Minibinder design against FlgN protein

Target, FlgN protein: MILVHIEEELSRLEHERERIAVLLRESSEALTRLLLQLEAGEGTNKTEAGKLLGDLRYWLRASHETEAQIANVRRKQKGIAGDWALDLDRARHEIGCRMARLRRCCGAGEVS

Starting binder: NLPRFPRAVPRIRRIIRRVLRVIRRASGDDDSEEDLEEIKEALEILLRAVNFALAFMEGDDEEAEELEEEIEAA

Co-folded model of the target and the binder:
Amino acid sequence: MILVHIEEELSRLEHERERIAVLLRESSEALTRLLLQLEAGEGTNKTEAGKLLGDLRYWLRASHETEAQIANVRRKQKGIAGDWALDLDRARHEIGCRMARLRRCCGAGEVS
Amino acid sequence: NLPRFPRAVPRIRRIIRRVLRVIRRASGDDDSEEDLEEIKEALEILLRAVNFALAFMEGDDEEAEELEEEIEAA
């Protein structure tokens, strides 16, 4: 079924997201250490800094692509759910209109 | 809810390119005070960009929005 396929794809993407988040956290910690070294006047290993920034560039791009895919899959999921909710609202509206017509018939006998 | 991460990506990528240019320029170990301050400011903005990405991925929409505003103001 299409909903089961969407849920499986979302689960796979969310696992991918978590792996990328772990790597970004490690890179964030390394970046923080680099900032602290510069603030302390200790200088920096420029080759190591370049490598860190290259890694960050790669993982930030990967995270962006994964998040875009998750957003697309969630939009499909919401669209299906929203269509179902809209159908329910149409049914409630039609029932209400039928009730109003019945009330008008019964209300015509009322004296005020 | 539209994802905010795609709107921030071009800014984050520009920040990364700027930081990489500054680091390559300073690779000769000429540590002028102006170059060091430029590197620090660029790294602080980059750290905010990484924290934005993490907050967005973890579903902390309020923190992600605050960080995005800070990145745009910088």

All structures and outcomes described here were computed, and none has been checked by experiment.

1. The binder substitutions D31P and L43G brought a predicted decline in affinity from the starting design, which remained the current lead. Loop residue Asp31 had formed a salt bridge with target Lys46, and Leu43 in helix 2 had packed against target Leu34 and Leu35. No reliable pose emerged, but losing both the charge and the hydrophobic side chain was a plausible cause.

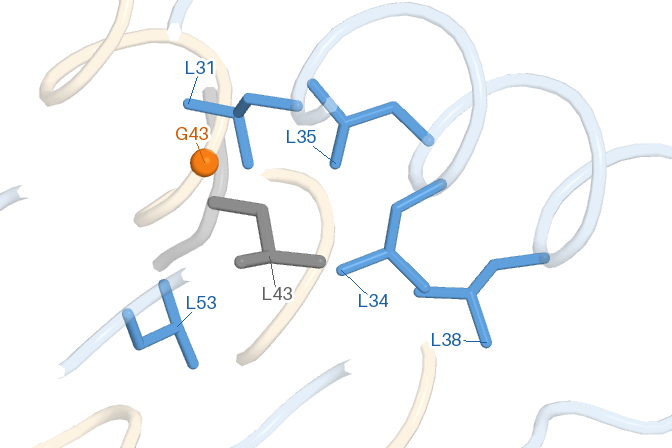
L43G near target Leu31, Leu34 and Leu35, with the old side chain gray, the new one orange and target residues blue. In every panel, a dashed line is a polar contact in that particular model; only those that persist from model to model count as bonds in the text.

2. The modelled grip of the D29N, L43R, E58D variant on the target loosened, and its pose was uncertain. Binder Asp29 had only grazed target Lys46. Arginine at 43 probably suited the target's leucines poorly, while shortening binder Glu58 may have strained its salt bridge with target Arg25.

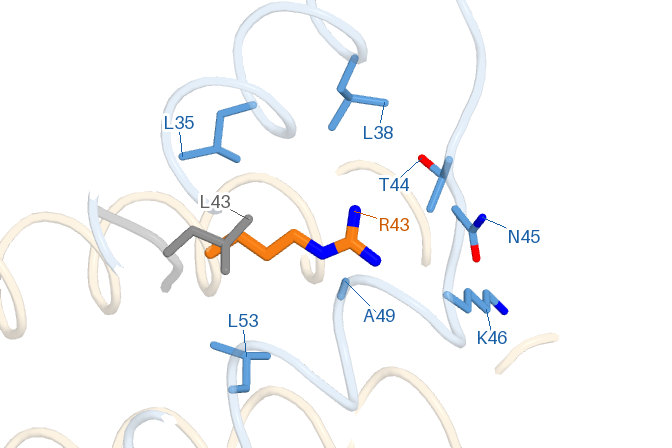
L43R near target Leu35, Leu38 and Lys46.

3. Together, I16A, K40Q and L47E were predicted to destabilize the complex. Binder Ile16, in helix 1, had rested on target Arg57 and Leu60, Lys40 on target Leu38 and Glu39, and Leu47 on target Ser28 and Leu31. Without a dependable pose, reduced packing at 16 and a charge at the hydrophobic 47 site were only suspected causes.

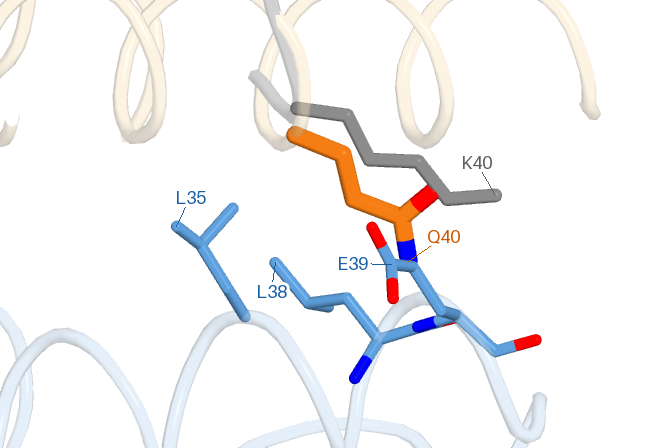
K40Q near target Leu35, Leu38 and Glu39, with the variant laid onto the earlier pose.

4. Under D31N and L54M, the computed interface became weaker and could not be placed with confidence. Asparagine lacked the charge that had paired with target Lys46. Flexible methionine may also have fitted less well where binder Leu54 had met target Ala21, Leu24 and Arg25.

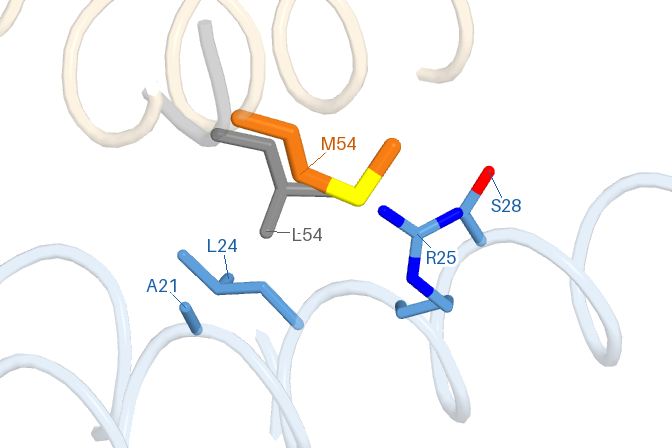
L54M near target Ala21, Leu24 and Arg25.

5. With L47A and L54W, predicted affinity fell below that of the current lead. The pose was again unresolved. Alanine could have left a gap against target Leu31, and tryptophan could have crowded the site beside target Leu24, but the effects were not separable.

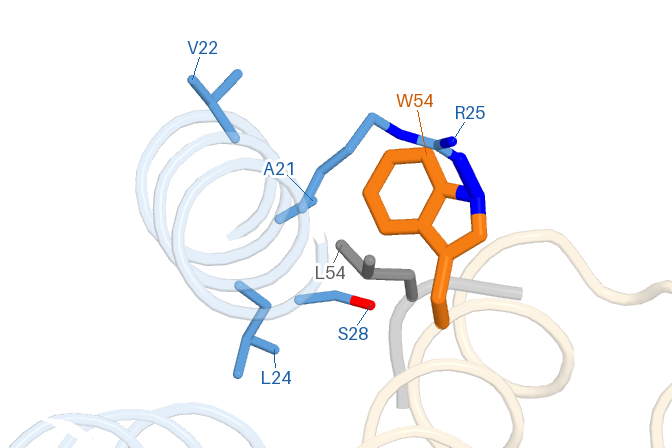
L54W near target Ala21, Leu24 and Arg25.

6. The predicted grip of the L20G, S27R variant tightened greatly, and it became the current lead. In helix 1, Leu20 had packed on target Leu53, which Gly20 scarcely reached; Arg27, like the serine before it, only brushed target Lys46. Binder Ile23 shifted from target Leu53 to Ala49, Ile12 gained target Leu60, and Ile39 gained target Thr44. Binder Leu43 lost target Leu34, and Met57 lost its backbone hydrogen bond to target Arg17. Removing bulk at 20 may have let the helix settle differently, although neither substitution was tested alone.

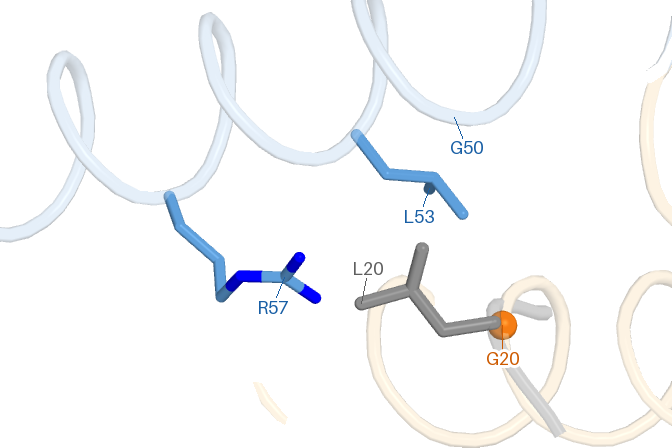
L20G near target Gly50, Leu53 and Arg57.

7. In the model, I23L and L47F left the stability of the complex essentially unchanged, and were not kept. Binder Leu23 retained target Ala49 and added Leu53, while Phe47 covered target Ser28, Leu31 and Leu35 as leucine had. That hydrophobic site appeared to have room for a ring without rewarding it.

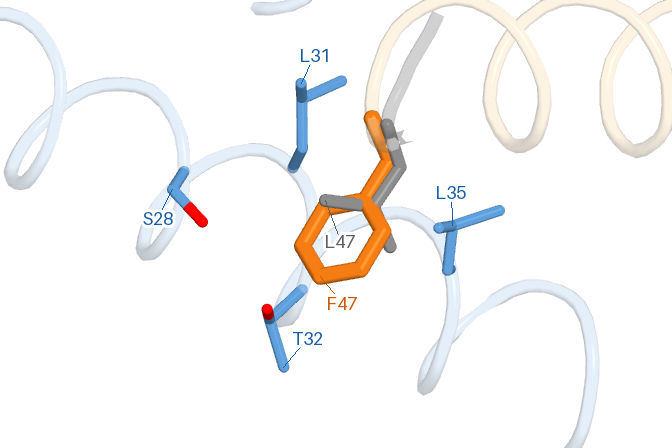
L47F near target Ser28, Leu31 and Leu35.

8. L2Y and D31W made the predicted interface weaker. Binder Leu2, in the N-terminal loop, had lacked a stable partner, whereas Tyr2 reached target Ala68. Trp31 exchanged the salt bridge with target Lys46 for packing on target Thr44. Binder Lys40 also lost a salt bridge with target Glu39, and Arg13 approached the like-charged target Arg61. The new packing probably did not offset these electrostatic costs.

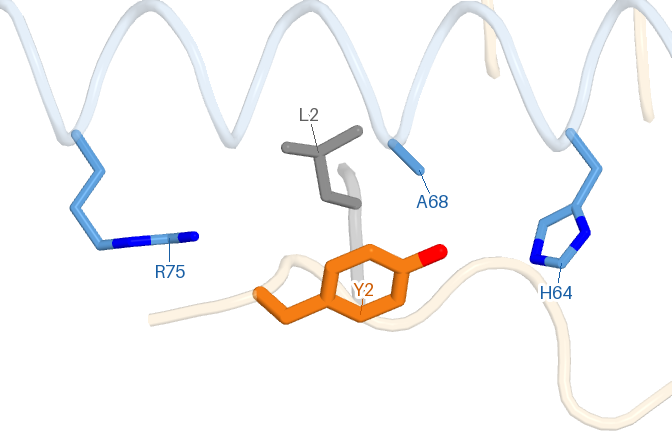
L2Y near target His64, Ala68 and Arg75, with the old binder laid onto the new pose.

9. For L2F, E44R and L47I, predicted affinity showed no real departure from the current lead, which stayed in place. Phe2 found no lasting contact, and Ile47 kept target Leu31 and Leu35 while trading Ser28 for Thr32. Arg44 replaced a like-charge approach to target Glu39 with a salt bridge. However, binder Lys40 lost its own bridge to that glutamate, perhaps cancelling the benefit.

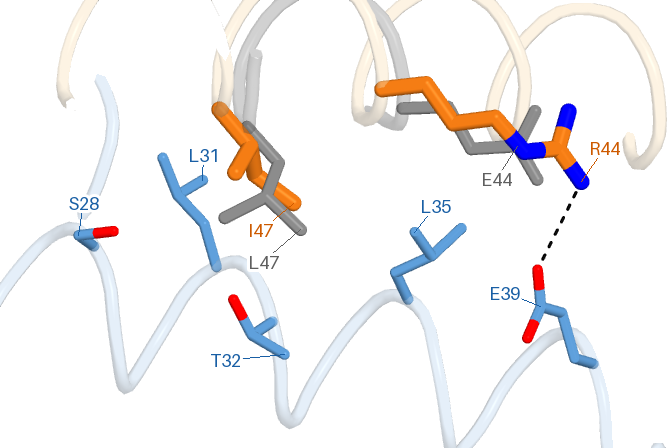
L47I and E44R near target Leu31, Leu35 and Glu39.

10. The computed grip of the L2F, F5H, L54I variant tightened, making it the current lead, with L20G and S27R retained. Binder Phe5 had lain against target Trp59, Ser63, His64 and Glu67, but His5 made no steady contact. Instead, Phe2 packed on target Trp59 and His64, and binder Asn1 gained a backbone hydrogen bond to that histidine. Ile54 preserved the packing on target Leu24 and Arg25. Since Phe2 had been idle in variant 9, replacing Phe5 may have freed this aromatic patch for it.

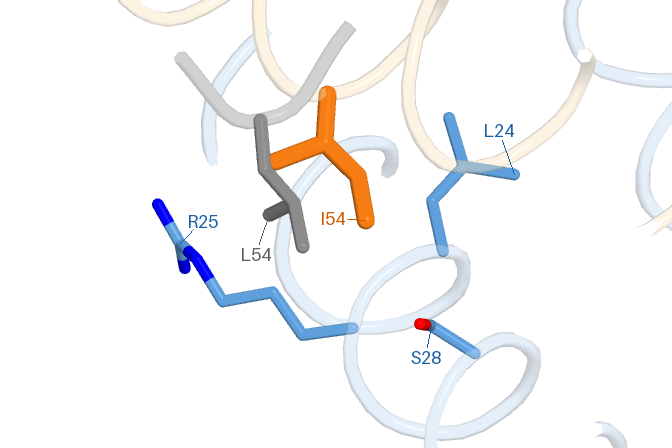
L54I near target Leu24, Arg25 and Ser28.

11. The combination I12A, V19I and I23L destabilized the modelled complex. Binder Ile12 had packed against target Leu56, Trp59 and Leu60, whereas alanine barely reached Leu60. Ile19 kept the valine's contact with target Leu53, but Leu23 only skimmed the surface around target Ala49. Lost hydrophobic bulk at 12 was the likeliest explanation.

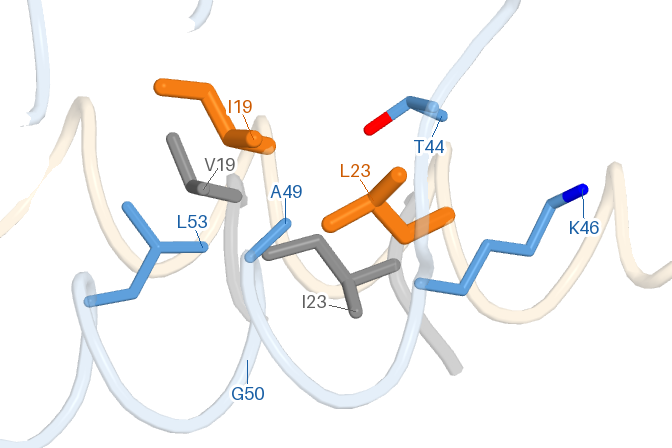
I23L and V19I near target Lys46, Ala49 and Leu53.

12. Under V50L and N51E, the predicted interface became neither stronger nor weaker, so the current lead stood. Binder Leu50 kept target Leu31 and Leu56 but exchanged Leu24 and Ser28 for Ser27. Glu51 gave up the asparagine's hydrogen bond to target Ser28. New packing of binder Leu36 on target Leu38, and binder Leu46 on target Leu52, may have compensated.

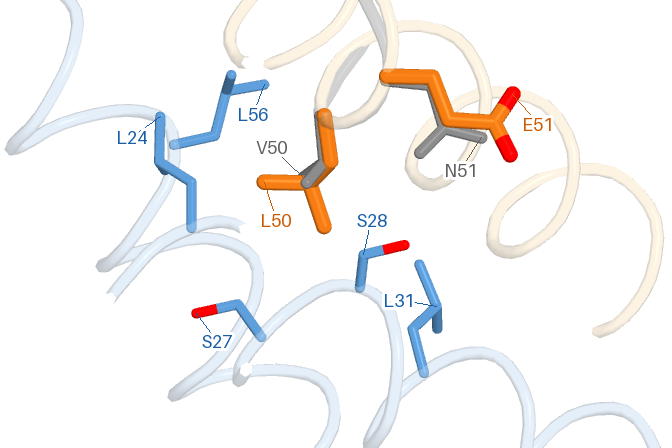
V50L and N51E near target Ser27, Ser28, Leu31 and Leu56.

13. R13L, V19I and V50L produced a large decline in predicted affinity. Binder Arg13 had hardly touched target Leu60, whereas Leu13 packed on target Leu60, Arg61 and His64. Ile19 lost target Leu53, and Leu50 traded target Leu31 for Ser27. Binder Asn1 lost its hydrogen bond, and Phe2 left target Trp59 and His64, suggesting that the new packing came at the expense of the N-terminal anchor.

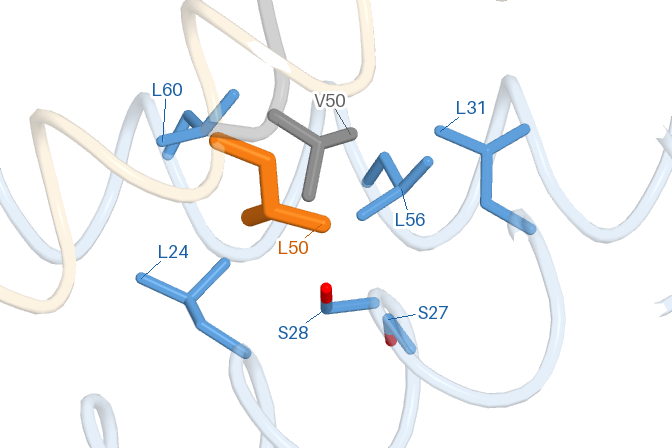
V50L near target Leu24, Ser27, Ser28 and Leu56.

14. With I23L and L47I, the expected grip neither tightened nor loosened, and both were dropped. Binder Leu23 still met target Ala49, and Ile47 held target Leu31 and Leu35, though not Ser28. Binder Phe2 left target Trp59 but gained Ser63 and Glu67. These hydrophobic exchanges seemed to be tolerated, as in variant 7.

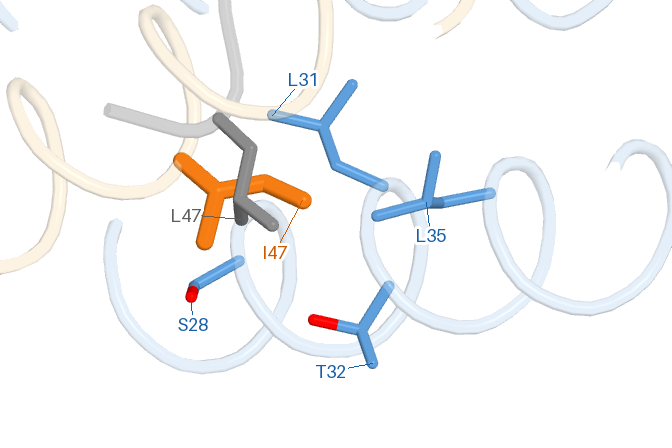
L47I near target Ser28, Leu31 and Leu35.

15. P6S, R13L and I23L were predicted to destabilize the complex severely. Neither proline nor serine at loop position 6 engaged the target. Binder Leu13 only grazed target Arg57 and Arg61, and Leu23 added target Leu53 to its contact with Ala49. As in variant 13, binder Asn1 lost its hydrogen bond to target His64, and Phe2 lost target Trp59. That repetition cast suspicion on R13L, although it was never isolated.

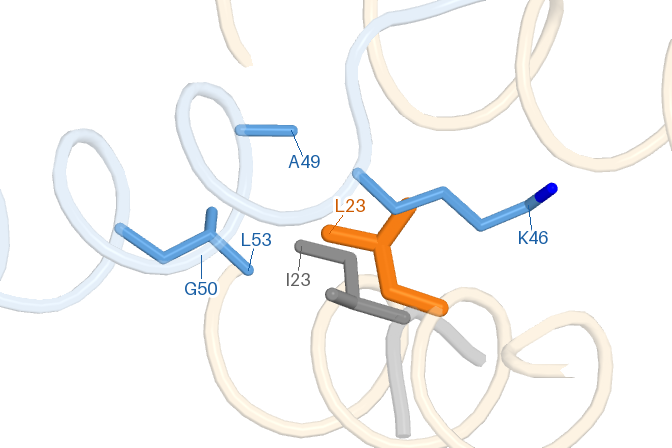
I23L near target Lys46, Ala49 and Leu53.

16. Under A26G and D29L, the modelled interface was about as strong as before, and the current lead was retained. Binder Ala26 had packed on target Lys46 and bonded to it through the backbone, whereas glycine only brushed it. Loop position 29 stayed marginal to the same lysine. These peripheral contacts apparently contributed little.

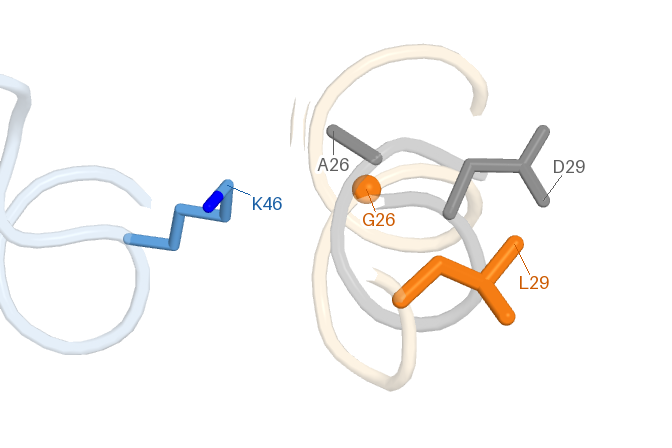
A26G and D29L near target Lys46.

17. Predicted affinity dropped sharply with I12Y, V50L and E58Q, and no trustworthy pose was found. Tyrosine may have been too bulky for the binder Ile12 site against target Leu56, Trp59 and Leu60. Glutamine at 58 removed the charge that had paired with target Arg25. V50L had been tolerated in variant 12, which made the other substitutions likelier causes.

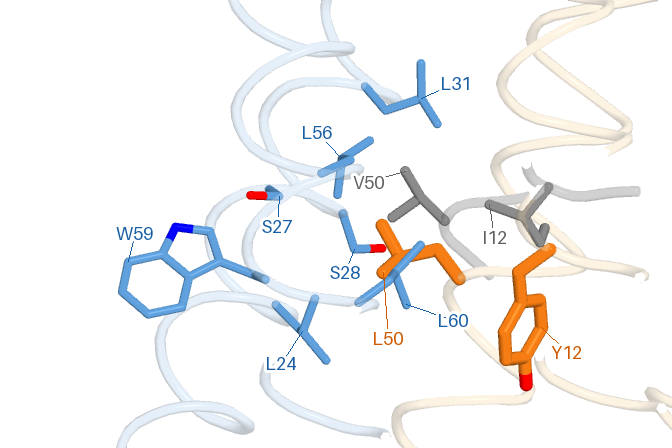
V50L and I12Y near target Leu31, Leu56, Trp59 and Leu60.

18. The predicted grip of the I16T, I23E, I54Q variant loosened greatly, leaving its pose undetermined. Binder Ile16 had packed on target Leu53, Leu56 and Arg57, Ile23 on target Ala49, and Ile54 on target Leu24 and Arg25. Polar replacements probably undermined hydrophobic packing along both helices.

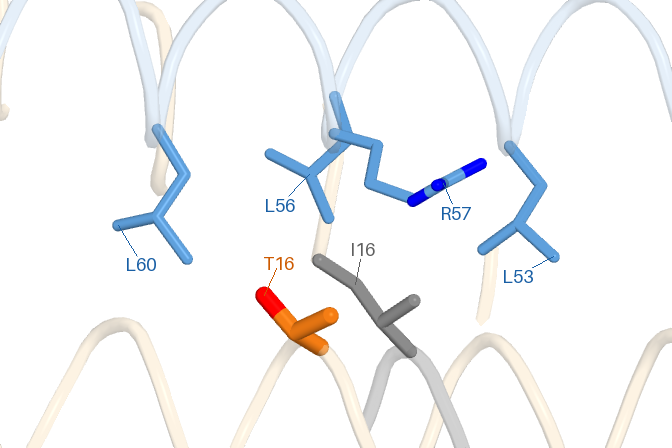
I16T near target Leu53, Leu56 and Arg57, with the variant laid onto the earlier pose.

Variant 10 was the best overall, carrying L2F, F5H, L20G, S27R and L54I. It was predicted to bind far better than the starting design, with a confidently modelled interface.

Final binder: NFPRHPRAVPRIRRIIRRVGRVIRRARGDDDSEEDLEEIKEALEILLRAVNFAIAFMEGDDEEAEELEEEIEAA

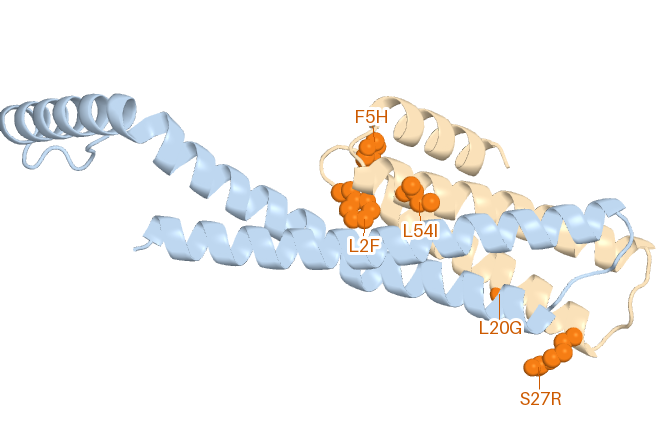
The final complex, with the target pale blue, the binder pale orange and side chains that differ from the start as orange spheres.

The predictions favored hydrophobic side chains along both binder helices. In helix 1, Ile12, Ile16 and Val19 covered the target surface formed by Leu53, Leu56, Trp59 and Leu60, with Ile23 on target Ala49. In helix 2, Leu43, Leu46, Leu47, Val50 and Ile54 covered target Leu24, Leu31, Leu35 and Leu56, while binder Phe52, Phe56 and Met57 met target Trp59. Positions 23 and 47 accepted other sizeable hydrophobic residues.

Around this core, the models favored binder Phe2 with His5, Gly20 with Arg27, and retention of Arg13. They also favored keeping binder Asp31 and Glu58 opposite target Lys46 and Arg25. The changes to avoid were polar or very small residues in the core, large aromatics at 12 or 54, leucine at 13, and loss of those acidic partners. Because substitutions always came in groups, each of these preferences remained an inference.